Engineer: The target is the bacterial putative regulatory protein tsl2331.

Target sequence: MLNIGFGNYISPQRLLAIVSPDSAPIKRLILEAREHHHLIDATHGRRTRAVLVLDGEIIVLSALHPETLVARLSPPP

Starting minibinder: SEEERREIERIVQLFARDPRAGLRLPSRRVRGEDQERARALFRLILRRRAAGDSPEEIAEIGRAAMVVADARARARARQ

A model of the two together, with the target as the first chain:
Amino acid sequence: MLNIGFGNYISPQRLLAIVSPDSAPIKRLILEAREHHHLIDATHGRRTRAVLVLDGEIIVLSALHPETLVARLSPPP
Amino acid sequence: SEEERREIERIVQLFARDPRAGLRLPSRRVRGEDQERARALFRLILRRRAAGDSPEEIAEIGRAAMVVADARARARARQ
């Protein structure tokens, strides 16, 4: 399981991409996910730093930096 | 896996060059759990194209997917 902050976890097998919230296509993706009730907000009210794209059109928002999440996918020995 | 990473790169380059090229995927070279991921990514890319995303915008998502695939491949290689 991948820890995405505040005691929330996702299956890394379902994770397709980790992207920044700062670009237009990602903002559009977030709005679409919200409209279709496929958006999970795991920021606990803090600034969104990473957008986690899962299979099944599910989008998860995290307050952890993308670099932190990538490192957790491949922890050092 | 390395095969998954190559497949993602191929998908990204195909859509960057020709928005309709990916209609014949998924690739038969990707196997097992990596095949499931590649298929999910392919479906995502098709949905972004249907939503009107440009090839450059789709490539951004594909590059991010390659980073995740690479990180997972490194984790598997280490056990």

Analyst: All structures and binding effects here are model predictions; nothing is measured.

Engineer: What does M66F do?

Analyst: The binder's Met66, in helix 4, has no steady target contact. Computed binding goes up, making this variant the incumbent, the best design so far and the base for further swaps. Phe66 also lacks steady contact, but binder Arg37 gains a hydrogen bond to the target's Pro12 backbone, and binder Ile61 meets target Ile26. The benefit is probably indirect.

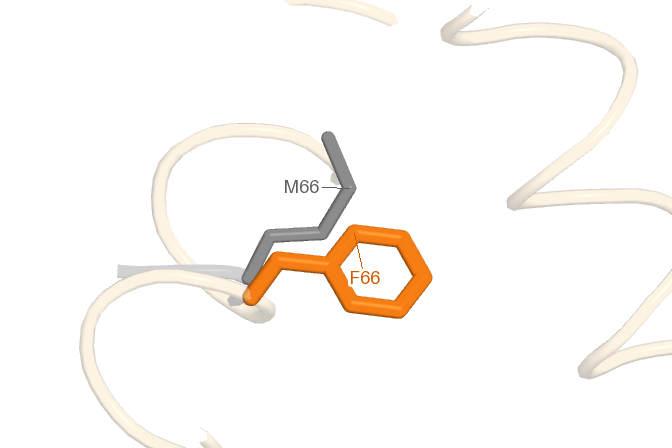
M66F, with the old side chain gray and the new one orange; target residues, otherwise blue, are too distant to appear. In every panel, a dashed line is a polar contact in that particular model; the text follows the consensus of the predictions, so the two can differ.

Engineer: And R48G?

Analyst: Binder Arg48, in helix 3, lies against target Leu29 and forms a salt bridge with Glu32, close to the target's like-charged Arg28. The swap is predicted to be very damaging. Gly48 only grazes Arg28, and binder Arg37 trades its backbone bonds for one to target Gln13. Glycine likely removes useful bulk and loosens the helix.

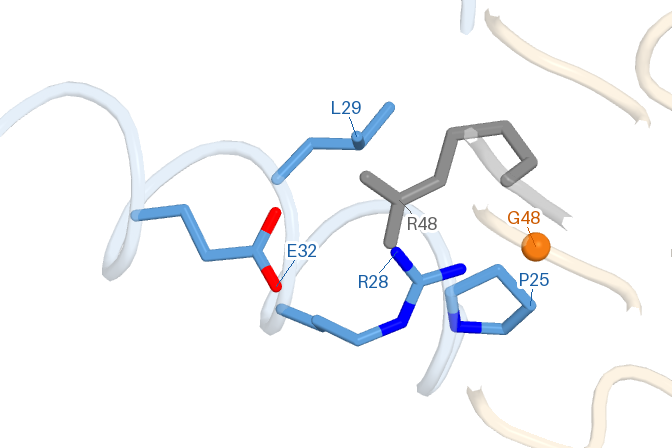
R48G beside target Pro25, Arg28, Leu29 and Glu32.

Engineer: What about E57D?

Analyst: The binder's Glu57, in helix 4, touches target Pro25 and pairs with target Arg28. Computed binding is essentially unchanged, so the incumbent stays. The shorter aspartate keeps Pro25 but loses the salt bridge, and binder Glu60 loses its hydrogen bond to target Ser23. Neither link seems essential.

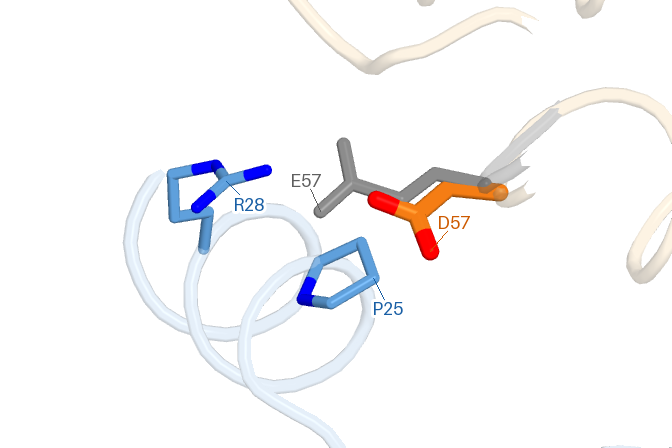
E57D with target Pro25 and Arg28.

Engineer: How does R78S fare?

Analyst: Arg78, near the binder's end, hydrogen-bonds to the target's Ser74 and Pro75 backbone and rests against Pro77. The swap is predicted to be tolerated, though it is not kept. Ser78 makes no lasting contact, suggesting that these peripheral bonds add little, perhaps because water competes for them.

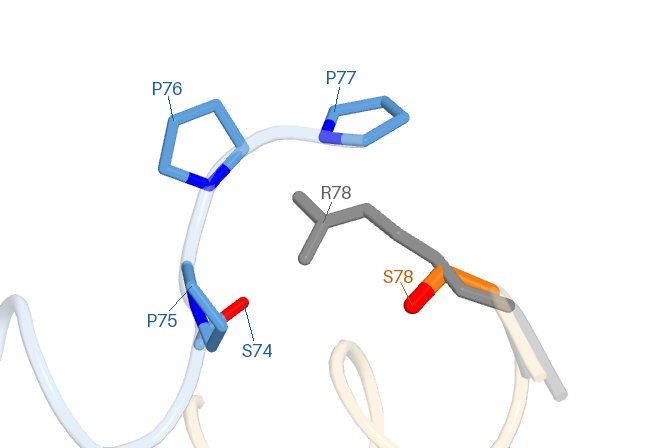
R78S alongside target Ser74 through Pro77.

Engineer: What happens with R37V and R48D together?

Analyst: Binder Arg37, in helix 3, hydrogen-bonds to the target backbone at Pro12 and Leu15, while Arg48 contacts target Leu29 and Glu32. The predicted effect is strongly negative. No reliable binding arrangement emerges. Valine's side chain cannot donate hydrogen bonds, and aspartate could repel Glu32, so either may be responsible.

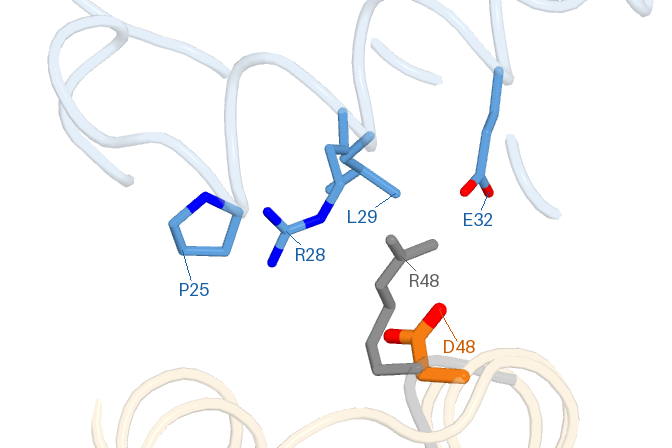
R48D, overlaid on the earlier pose, with target Pro25, Arg28, Leu29 and Glu32.

Engineer: And E57L with A64L?

Analyst: Binder Glu57 contacts target Pro25 and Arg28, while Ala64, in helix 4, skims the target strand from Leu16 to Val19. This pair scores far below the incumbent. The binder's placement becomes uncertain. Since the Glu57 salt bridge appears dispensable, leucine crowding the strand is plausible, though this round does not isolate it.

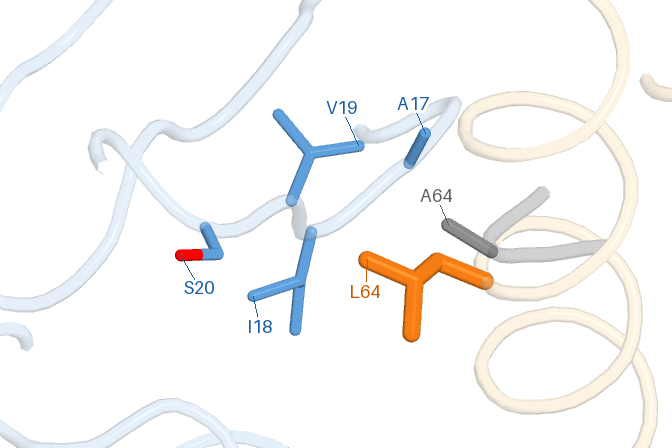
A64L facing target Ala17, Ile18, Val19 and Ser20.

Engineer: What does R47G change?

Analyst: Binder Arg47, in helix 3, forms a salt bridge with the target's own Glu57. The swap is expected to reduce affinity. Glycine loses that contact, and the bridge from binder Arg43 to target Asp55 also disappears. Poorer charge pairing with this acidic patch, or a more flexible helix, could explain the decline.

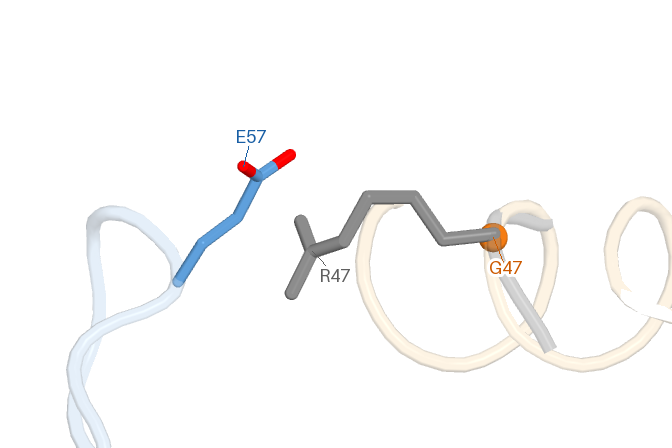
R47G opposite target Glu57.

Engineer: How about I45S plus A75H?

Analyst: Binder Ile45, in helix 3, has no stable target contact, and Ala75, in helix 4, just brushes target Leu73 and Ser74. The predicted effect is positive, and both swaps join the incumbent. His75 settles against Ser74, whose backbone gains a hydrogen bond from binder Arg78, while Ser45 stays off the interface. Histidine may fill out this edge, but the credit belongs to the pair. The links from binder Arg37 to target Pro12 and binder Leu44 to target Val53 drop out.

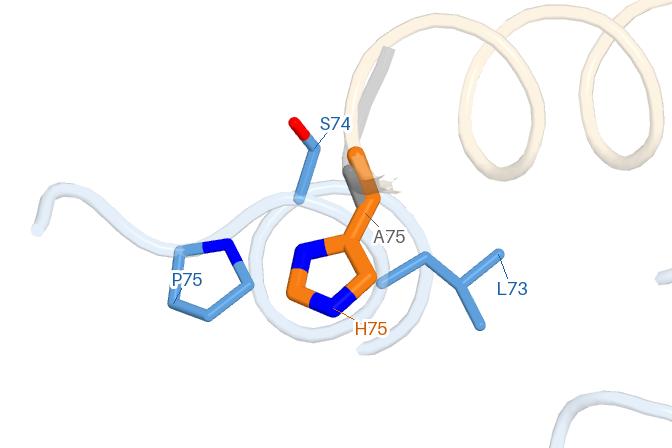
A75H near target Leu73, Ser74 and Pro75.

Engineer: What comes of R37F with R74N?

Analyst: Binder Arg37 now bonds to the target's Leu15 backbone, and Arg74, in helix 4, grazes target Ser74. Computed binding goes down sharply. Phe37 leans on target Leu16 without the hydrogen bond, while Asn74 remains marginal. Losing arginine's donor groups at position 37 is the likelier cause, although both swaps could contribute.

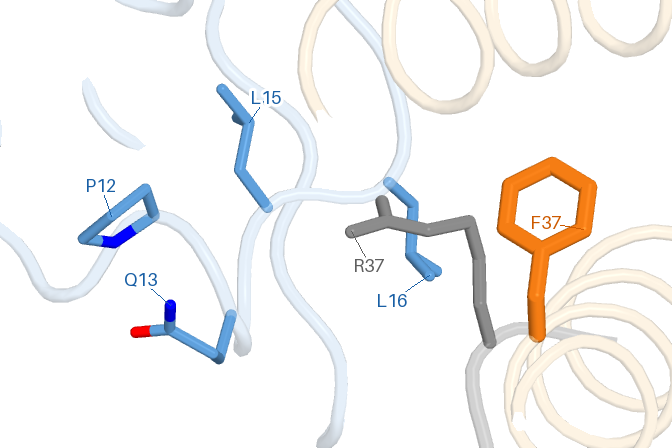
R37F among target Pro12, Gln13, Leu15 and Leu16.

Engineer: And R37L with A64L?

Analyst: Binder Arg37 holds that same backbone, and Ala64 lightly touches target Ala17, Ile18 and Val19. The combination is expected to reduce affinity greatly. There is no dependable bound structure to inspect. A missing hydrogen bond and crowding at the strand would both fit the earlier rounds.

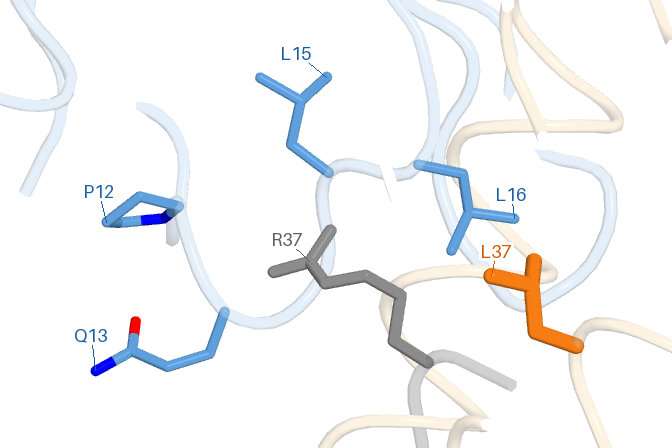
R37L, superimposed on the earlier pose, with target Pro12, Gln13, Leu15 and Leu16.

Engineer: What does P26Y do?

Analyst: Binder Pro26, in helix 2, makes no persistent target contact. The swap is predicted to be advantageous and is carried forward. Tyr26 makes none either, yet binder Arg37 regains the target's Pro12 backbone, and binder Leu44 nestles against target Leu16 and Val53. Replacing proline may let helix 2 support the binding helices better.

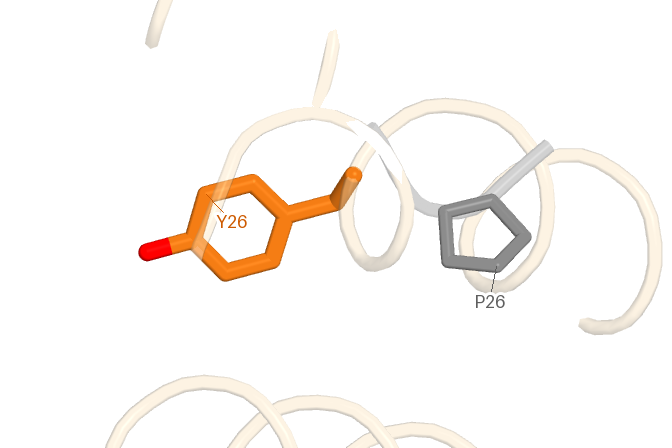
P26Y, with the old binder overlaid on the new pose and no target residue near enough to draw.

Engineer: How do L44E and E57K fare?

Analyst: Binder Leu44, in helix 3, covers target Leu16 and Val53, and binder Glu57 meets target Pro25 and Arg28. The variant scores far below the incumbent. It cannot be placed with confidence. Glutamate would bring charge onto a hydrophobic patch, and lysine could repel Arg28; their effects cannot be separated.

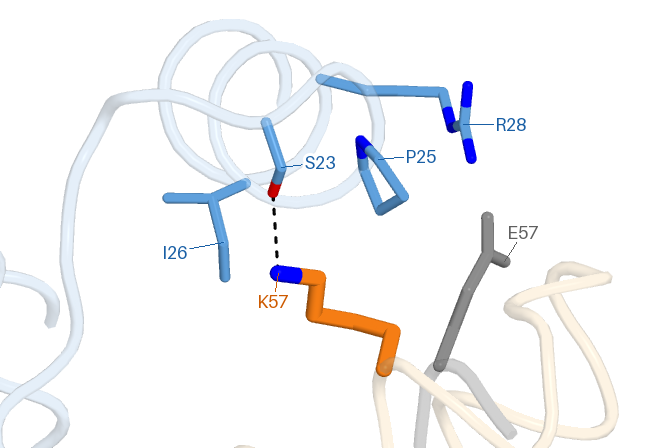
E57K with target Ser23, Pro25, Ile26 and Arg28.

Engineer: What about R48L and R72K?

Analyst: Binder Arg48 contacts target Leu29 and Glu32, while Arg72, in helix 4, rests on target Pro12 and Gln13. The predicted effect is neutral, so neither swap is kept. Leu48 retains Leu29 without the salt bridge, and Lys72 hydrogen-bonds to the Pro12 and Gln13 backbone. Set beside R48G, this suggests that bulk and helix stability matter more than positive charge at position 48, though Lys72 may be compensating.

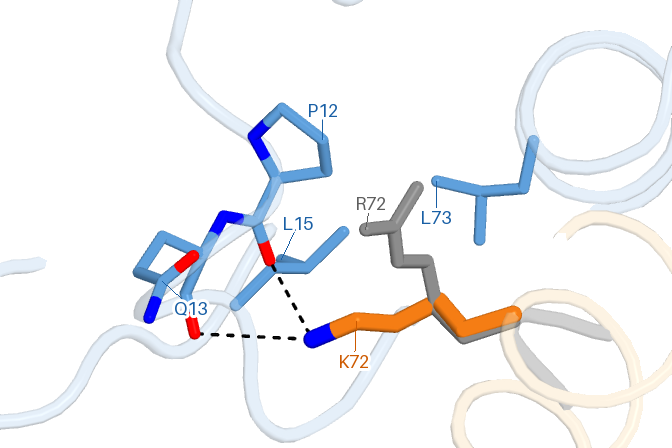
R72K near target Pro12, Gln13, Leu15 and Leu73.

Engineer: And D53N?

Analyst: Asp53, in a binder loop, forms a salt bridge with target Arg28. Computed binding holds about level, and the incumbent stands. Asn53 only brushes target Pro25 and Arg28. Again, a single bridge to Arg28 appears expendable, perhaps because the binder has another acid nearby.

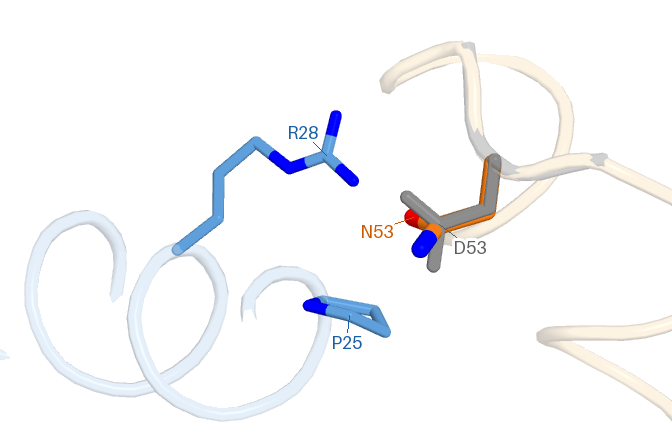
D53N beside target Pro25 and Arg28.

Engineer: What is the effect of I61V?

Analyst: Binder Ile61, in helix 4, sits against target Ile26. The variant scores about even with the incumbent and is not adopted. Valine, one carbon smaller, scarcely reaches target Ala17 and Ile26, so snug contact here seems to contribute little.

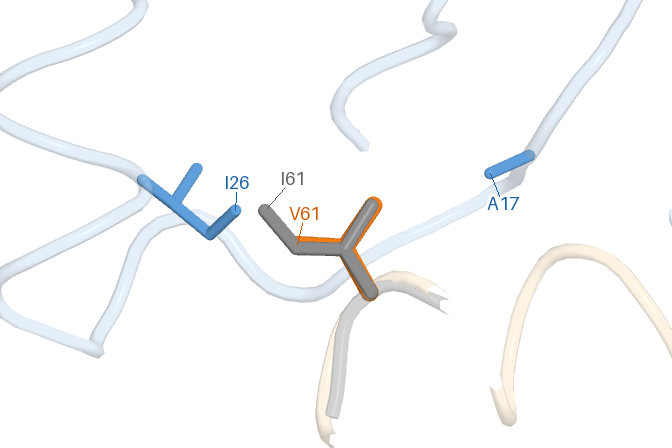
I61V with target Ala17 and Ile26.

Engineer: How about L44Q with A71G?

Analyst: Binder Leu44 contacts target Leu16 and Val53, and Ala71, in helix 4, touches target Leu73. Together the swaps are predicted to be highly damaging. Gln44 keeps only a faint contact with Val53, while Gly71 makes a backbone hydrogen bond to target Ser74. Both lose nonpolar packing, which that bond probably cannot repay, and glycine may also weaken the helix.

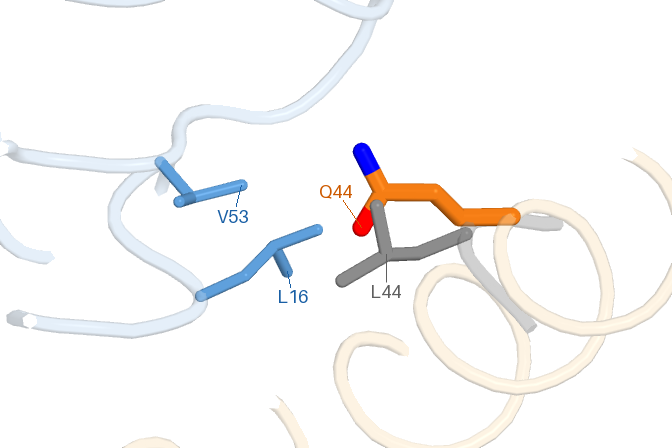
L44Q facing target Leu16 and Val53.

Engineer: And A40R with E57P?

Analyst: Binder Ala40, in helix 3, fits against target Leu16 and Asp55, and binder Glu57 contacts target Pro25 and Arg28. Computed binding goes down steeply. Arg40 keeps Asp55 but leaves Leu16, Pro57 touches target Pro25 and Leu29, and binder Arg37 loses its backbone bonds. Binder Asp53 also approaches the like-charged target Glu32. Arginine's bulk or proline's constraint on the helix could be shifting the interface.

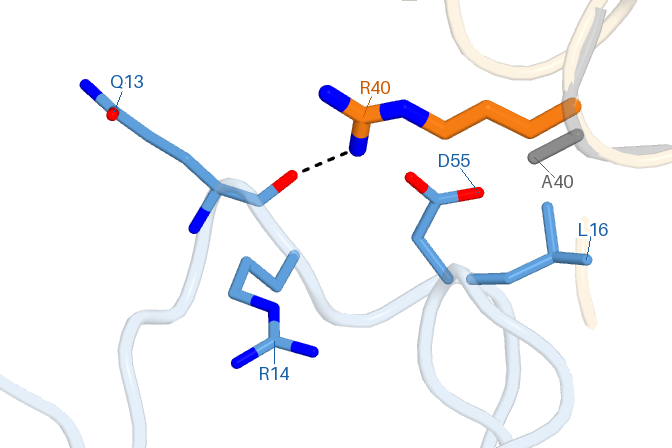
A40R among target Gln13, Arg14, Leu16 and Asp55.

Engineer: Which design comes out best overall?

Analyst: The one carrying P26Y, I45S, M66F and A75H. It scores far above the start, with a confidently predicted interface.

Final sequence: SEEERREIERIVQLFARDPRAGLRLYSRRVRGEDQERARALFRLSLRRRAAGDSPEEIAEIGRAAFVVADARARHRARQ

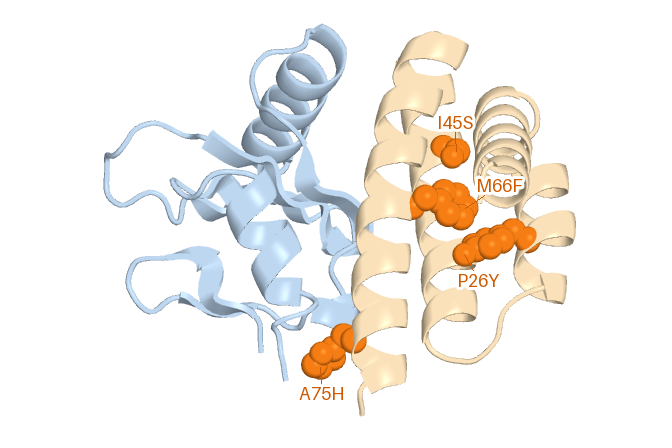
The final complex, with the target pale blue, the binder pale orange and side chains that differ from the start as orange spheres.

Engineer: What does this target want from a binder?

Analyst: The predictions favor two helices presenting nonpolar side chains to the target's strands and nearby helices. That means a leucine-like residue at binder position 44 against target Leu16 and Val53, and alanines at binder positions 40, 64 and 71, although this evidence comes from paired swaps. Binder Val68 also covers target Leu15 through Ile18 and Leu73, but no round tests it.

Around that core, they favor a long hydrogen-bond donor at binder position 37 for the target backbone, again judging from paired swaps, a positive charge at 47 for target Glu57, and enough side chain at 48 to reach target Leu29. Binder positions 53, 57 and 61 tolerate conservative changes, and 78 accepts serine.

Predicted gains come from aromatic residues off the interface at binder positions 26 and 66, and from His75 together with Ser45, so the supporting fold deserves attention too. The models disfavor designs with glycine or proline introduced into the binding helices, polar residues at binder position 44, hydrophobic ones at 37, or extra bulk at 40 and 64.